Mutations in a nanobody directed at a cupin domain

A surface that mixes oily and charged side chains poses a double problem: a binder must cover the hydrocarbon without stranding charges away from water or a partner. Here that surface is formed by strands and loops of an (S)-ureidoglycine aminohydrolase cupin domain-containing protein from Pseudomonadota. All structures and binding effects are computed, not measured.

Target sequence: MTIQKFADVTTAELPSLDLPGIDALMKDFATQGTSGAPITFGMFRMSSGEPLAYDYEFDEYKLVLEGEIDVKDESGTTTTFTTGDVIQFAKGDKVVFSSASTGLAFYVAQR

Starting nanobody (VHH): QVQLVESGGGLAKPGGSLRLSCVATGTIIRIFSSGWYRQAPGKDRELVAEIDFAGSIIYADSVKGRFTISRDDAKNAVYLQMSDLKSEDTAVYYCNIDAFVRENNVYKLQRYWGQGTRVTVSS

This is the structural model for those sequences.
Amino acid sequence: MTIQKFADVTTAELPSLDLPGIDALMKDFATQGTSGAPITFGMFRMSSGEPLAYDYEFDEYKLVLEGEIDVKDESGTTTTFTTGDVIQFAKGDKVVFSSASTGLAFYVAQR
Amino acid sequence: QVQLVESGGGLAKPGGSLRLSCVATGTIIRIFSSGWYRQAPGKDRELVAEIDFAGSIIYADSVKGRFTISRDDAKNAVYLQMSDLKSEDTAVYYCNIDAFVRENNVYKLQRYWGQGTRVTVSS
């Protein structure tokens, strides 16, 4: 049987990344396909504080489930994503995450 | 520059035990996850065990109850205790670490692989 349930992912308690000054929580829940092209899903919460400057080494989608997440790209353009919005990231993207309040996202990454 | 140093592989008899070690050297802000993969001749690399920074552990079904993953955060090390070894456990075992590193005030999650350590289980 290959179908598996991961219950209550959207309400799970998420551990802090423990990065200085940055209020970000994140947990990977599962990885599959590790023999070739792995896929990992998890949850990410960005809250107000120091922004998180981040370079992507893999492709990823985030779906915002609540609140707001701001993403600044290399051009300096900041886009705000809210509930129902999907964010596409590609390997090589350089971004800055922030939030004026807090935002929660589900993600699936090629890693 | 981060490097992974694996050790502890070798020859074992069925039912035997081996302990693999992997130590990450270099500048690391935080290990996000670490684990062990293996590749048998003619097969794809497969996950054996993984432990994340919060302590959540995943095992492949084929090793559950026989292998135990653990870590030592102070040493940036991850270990695999292999017990009740079987011939199908014969493979090259690779340490894998996903780590947050900081370059020019920018974080990234970087994936690192060891060179591999061979485990052979034969009677």

Numbering is sequential along each chain. Mutations always belong to the binder, and the residues they contact to the target. Each variant is made from the parent, the best design so far.

F32E/F53Q replaces a CDR1 ring lying against the target's L17, M26 and D28 and a CDR2 ring against P15 and L17. Predicted binding worsens. E32 keeps M26 but sits near the like-charged D28, Q53 only grazes P15, and the binder's salt bridges to D18 and K27 disappear. Polar groups probably cover this hydrophobic patch poorly.

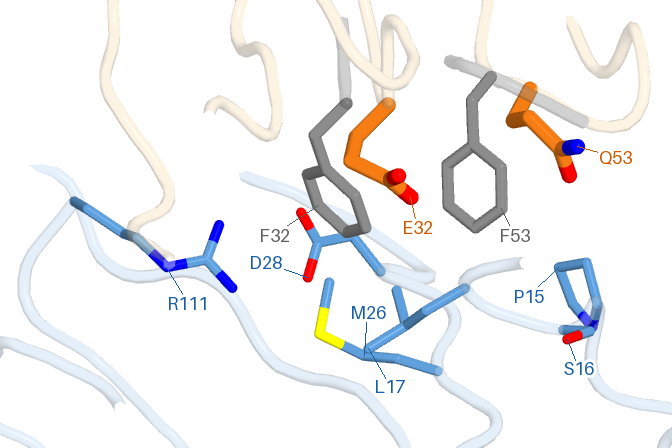
F32E/F53Q near target P15, L17, M26 and D28, with old side chains gray, new ones orange and target residues blue. Dashes in these pictures mark polar contacts in a single prediction; the text follows the consensus of the predictions, so the two can differ.

I58M/Y107E changes a CDR2 residue that brushes the target's F29 and a CDR3 tyrosine that rests on L19, I22 and L52, with backbone hydrogen bonds to A53 and D55. The variant is predicted to be a far poorer binder, with no reliable placement. A carboxylate among aliphatic side chains is the likelier cause.

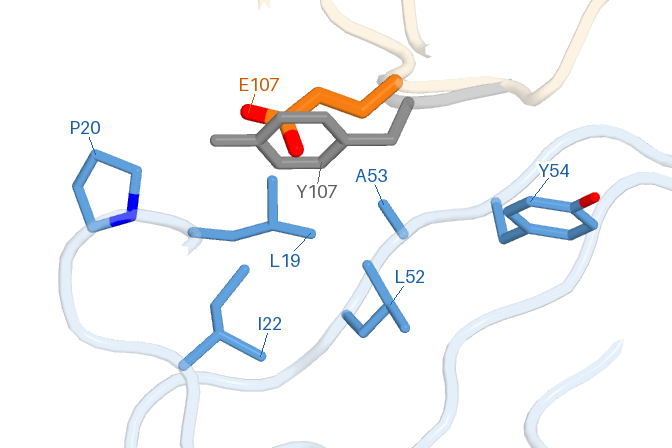
Y107E with target L19, I22 and L52.

A54Y/K108R alters an alanine touching the target's P15 and a lysine that meets D55 and pairs with E57. For modelled binding, the combination is strongly detrimental. No dependable complex emerges. Arginine preserves the charge, so tyrosine's bulk is the more plausible problem.

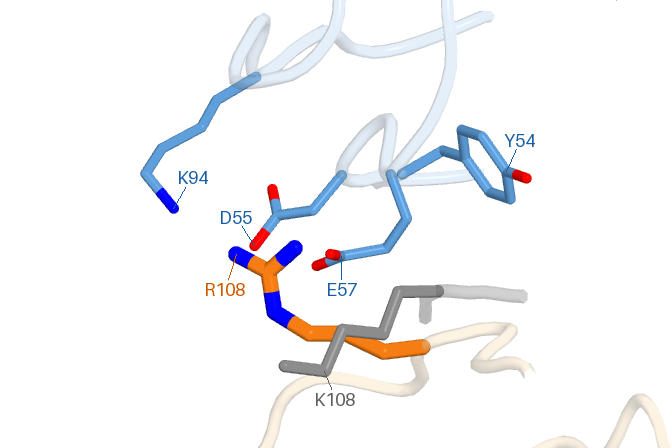
K108R with target D55 and E57.

F100L/Y107E removes two CDR3 rings, one against the target's L17 and Y54, the other against L19, I22 and L52. Predicted recognition is far poorer than in the parent, and the pose is uncertain. The repeated glutamate falls under suspicion, leaving the leucine's effect unknown.

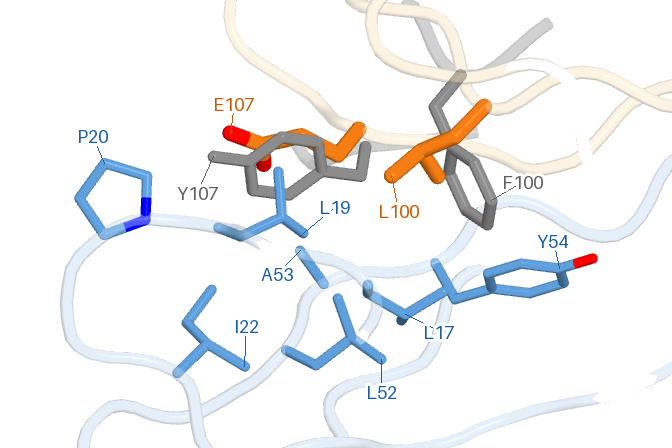
F100L/Y107E with target L17, L19, I22 and Y54.

K108R/R111G changes the lysine paired with the target's E57 and a binder arginine lying against the target's own R111. Computed binding improves, making this the parent. R108 retains the salt bridge, while G111 has no persistent contact. Relief of charge repulsion may explain the gain. Tolerance of R108 also points to A54Y in the earlier loss.

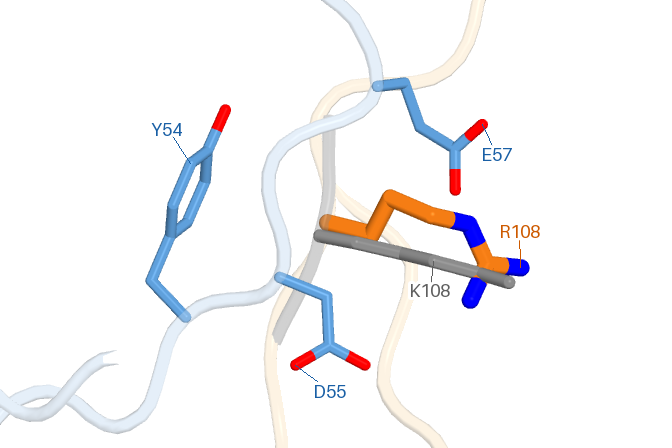
K108R with target Y54, D55 and E57.

F32Y/N105Y/Y107G alters the ring on the target's L17, M26 and D28, an asparagine grazing A53, and the tyrosine on L19 and I22. The model expects a much poorer binder and cannot place it reliably. Glycine offers no hydrophobic cover and may loosen the paired backbone, though either new tyrosine could contribute.

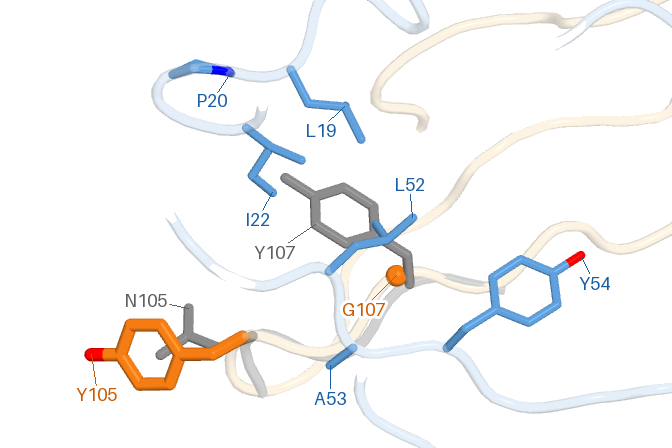
N105Y/Y107G with target L19, I22 and A53.

A54E/Y107I replaces the alanine on the target's P15 and the tyrosine on L19, I22 and L52. For predicted binding the pair is roughly neutral, and the parent stays. In a shifted pose, I107 covers L19, P20 and I22 and keeps the backbone bond to A53. E54 pairs with K27 as the binder's D52 lets go. An aliphatic group apparently can substitute for the ring.

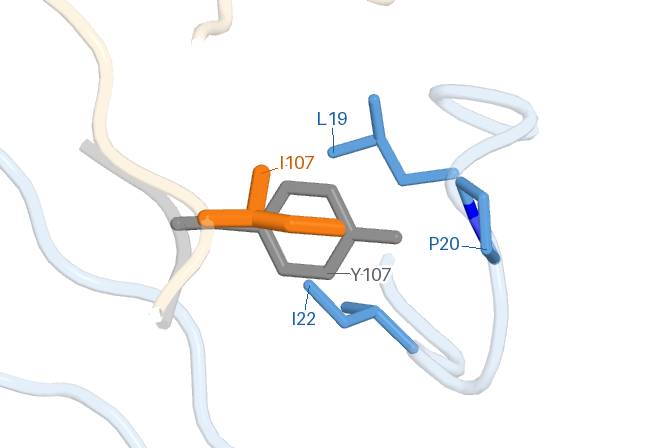
Y107I with target L19, P20 and I22.

R30Y/Y107P changes a CDR1 arginine, which pairs with the target's D18 and hydrogen-bonds to the L17 backbone, along with the tyrosine on L19 and I22. Modelled recognition is far poorer, without a credible pose. Tyrosine cannot form the salt bridge, and proline lacks the amide hydrogen used in strand pairing; either could be responsible.

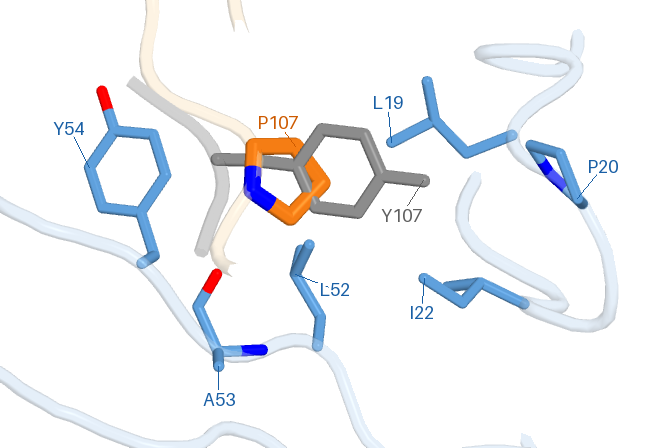
Y107P with target L19, I22 and A53.

D98R/Q110T alters two CDR3 residues, an aspartate without lasting contact and a glutamine skimming the target's E57. Predicted binding improves, and both are carried forward. T110 hydrogen-bonds to E57, and the binder's R108 gains a salt bridge to D55. R98 lies against the target's R111, so these polar gains, or arginine stacking, may outweigh the repulsion.

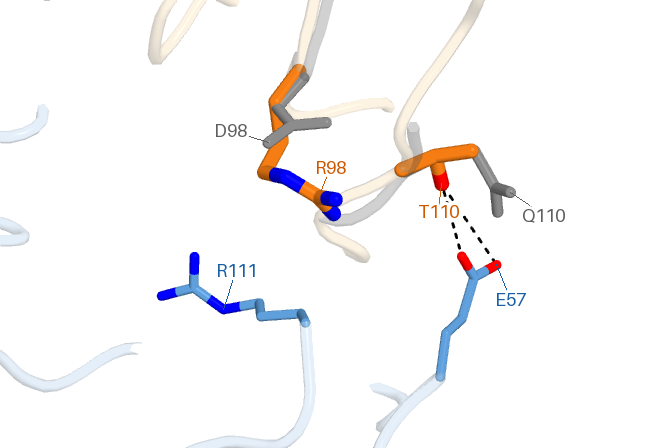
D98R/Q110T with target E57 and R111.

D52W/Y107F replaces the CDR2 aspartate paired with the target's K27 and the tyrosine on L19, I22 and L52. Relative to the parent, this is a poorer binder in the model. The pose moves, with W52 on M26, K27 and D28, and F107 on L19, P20 and I22. Since phenylalanine preserves hydrophobic cover, a bulky indole beside charged residues seems the likelier liability.

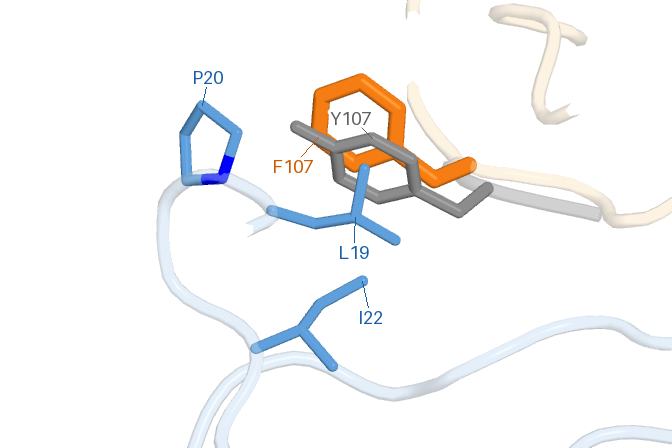
Y107F with target L19, P20 and I22.

D52Q/V106L changes the same K27 partner and a valine lying along the target's A53, Y54 and D55. The pair is predicted to be beneficial and enters the parent. The binder resettles: Q52 hydrogen-bonds to T31, L106 reaches P51, and the binder's L47 and I58 meet T34 and T31. This broader packing may compensate for the lost salt bridge.

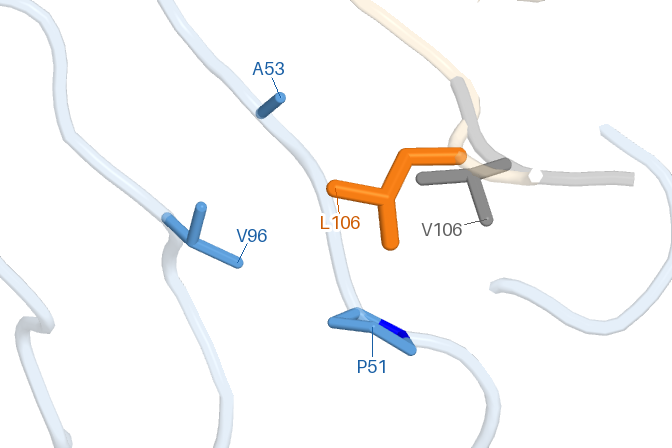
V106L with target P51, A53 and V96.

Q52N/A54E/Y107I alters the glutamine bonded to the target's T31, an alanine now without stable contact, and the tyrosine now on L19, P20 and I22. Computed recognition about equals that of the parent, which is retained. N52 merely brushes D28, E54 meets P15 and pairs with K27, and I107 keeps the tyrosine's partners. Gains and losses may cancel.

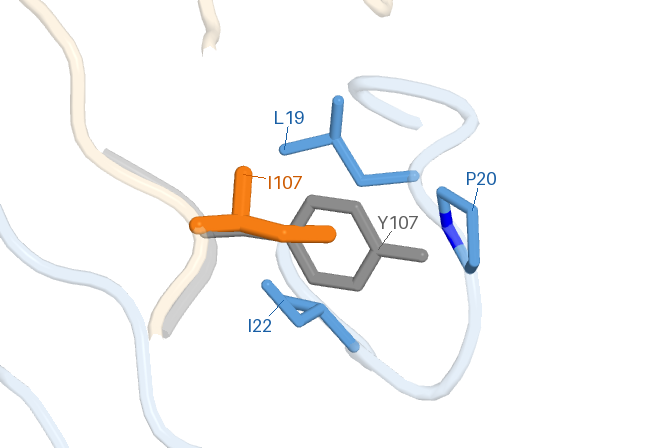
Y107I beside target L19, P20 and I22.

R98N/Y107D/G111E replaces the arginine hydrogen-bonded to the target's Y54, the tyrosine on L19, P20 and I22, and a glycine grazing E57. Predicted binding worsens sharply. N98 disengages, D107 scarcely reaches the hydrophobic cluster, and E111 presses against the like-charged E57. Each is a plausible cost.

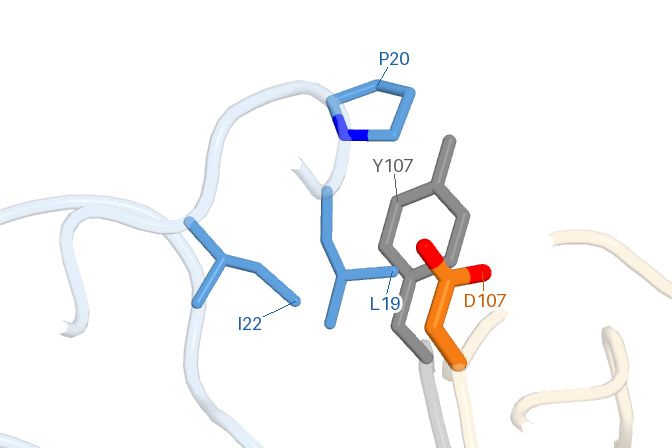
Y107D with target L19, P20 and I22.

F53M/T110N changes the ring on the target's P15 and L17 and the threonine now hydrogen-bonded to D55. The result is expected to be a far poorer binder. M53 retains only L17, N110 loses its hydrogen bond, and the binder's E50 approaches the target's D28. These conservative exchanges suggest that shape matters as well as polarity.

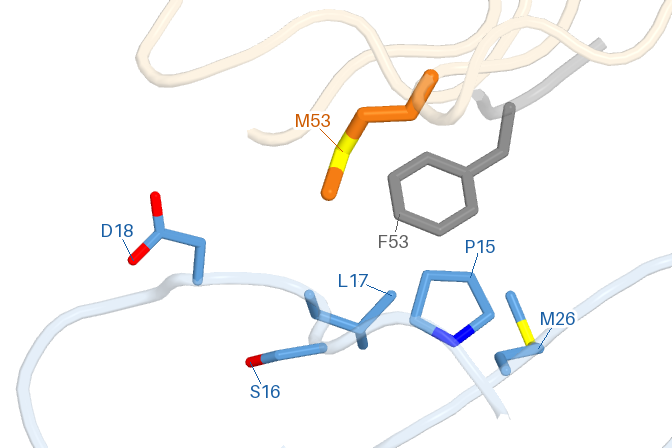
F53M with target P15, L17 and M26.

F32L/A54E/Y107I replaces the ring on the target's L17 and M26, the disengaged alanine, and the tyrosine on L19, P20 and I22. In the model the set is beneficial, and it becomes the parent. L32 touches M26, E54 touches P15, and I107 preserves the tyrosine's contacts. The binder's I29 gains P20, and R30 pairs with D18. Comparison with Q52N/A54E/Y107I suggests that L32 or retaining Q52 makes the difference, though the contacts do not clearly show why.

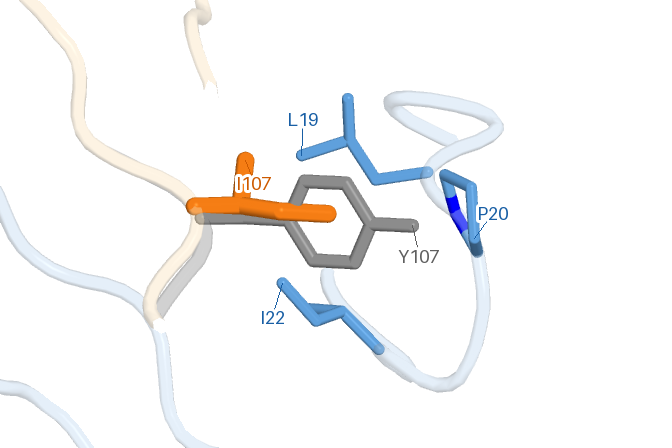
Y107I near target L19, P20 and I22.

Q52D/R98G/I107A alters a glutamine now grazing the target's D28, the arginine engaging Y54, F58 and R111, and the isoleucine on L19, P20 and I22. Predicted recognition is far poorer than in the parent. D52 and G98 make no lasting contact, and A107 keeps only its backbone bond to A53. Backbone pairing probably cannot make up for the missing side chains.

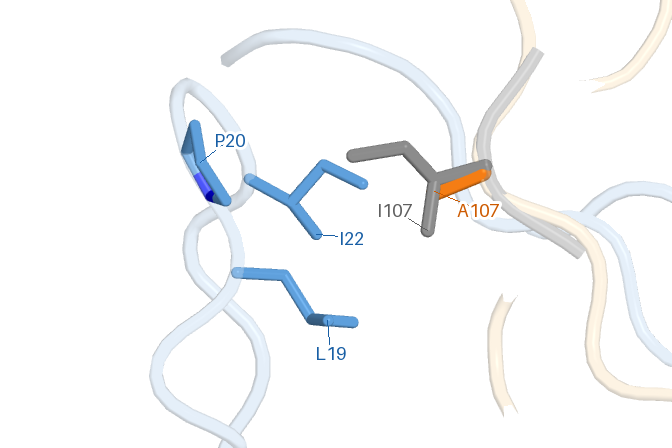
I107A with target L19, P20 and I22.

The best design overall carries F32L/D52Q/A54E/D98R/V106L/Y107I/K108R/Q110T/R111G. It is predicted to bind far better than the start, with a confidently modelled interface.

Final sequence: QVQLVESGGGLAKPGGSLRLSCVATGTIIRILSSGWYRQAPGKDRELVAEIQFEGSIIYADSVKGRFTISRDDAKNAVYLQMSDLKSEDTAVYYCNIRAFVRENNLIRLTGYWGQGTRVTVSS

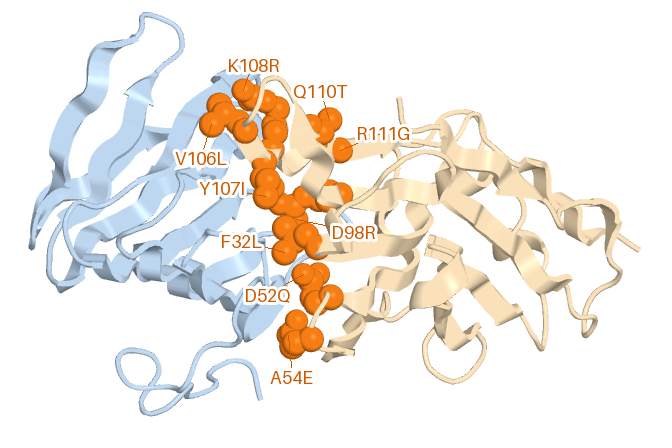
The final complex, with the target pale blue, the binder pale orange and side chains that differ from the start as orange spheres.

The predictions favor hydrophobic cover beside a paired backbone, although mutations were always combined and individual roles remain inferences. Binder position 107 suits isoleucine or tyrosine against the target's L19, P20 and I22, while the backbone at binder positions 107 and 109 bonds to the target's A53 and D55. The binder's F100 covers L17, L19 and L52, its F53 covers P15, L17 and M26, and leucine or phenylalanine at 32 meets M26.

Around this core, the predictions favor arginine at binder position 30 for the target's D18, a positive residue at 108 and threonine at 110 for the acidic D55 and E57, and arginine at 98 to reach Y54 and F58. Glycine suits binder position 111, and glutamine suits 52. Best avoided are acids, glycine, alanine or proline at 107, polar replacements at 32 and 53, large aromatics at 52 or 54, and either charge at 111. Like charges alone are not disqualifying, since the best design keeps its R98 near the target's R111 and its E50 near the target's D28.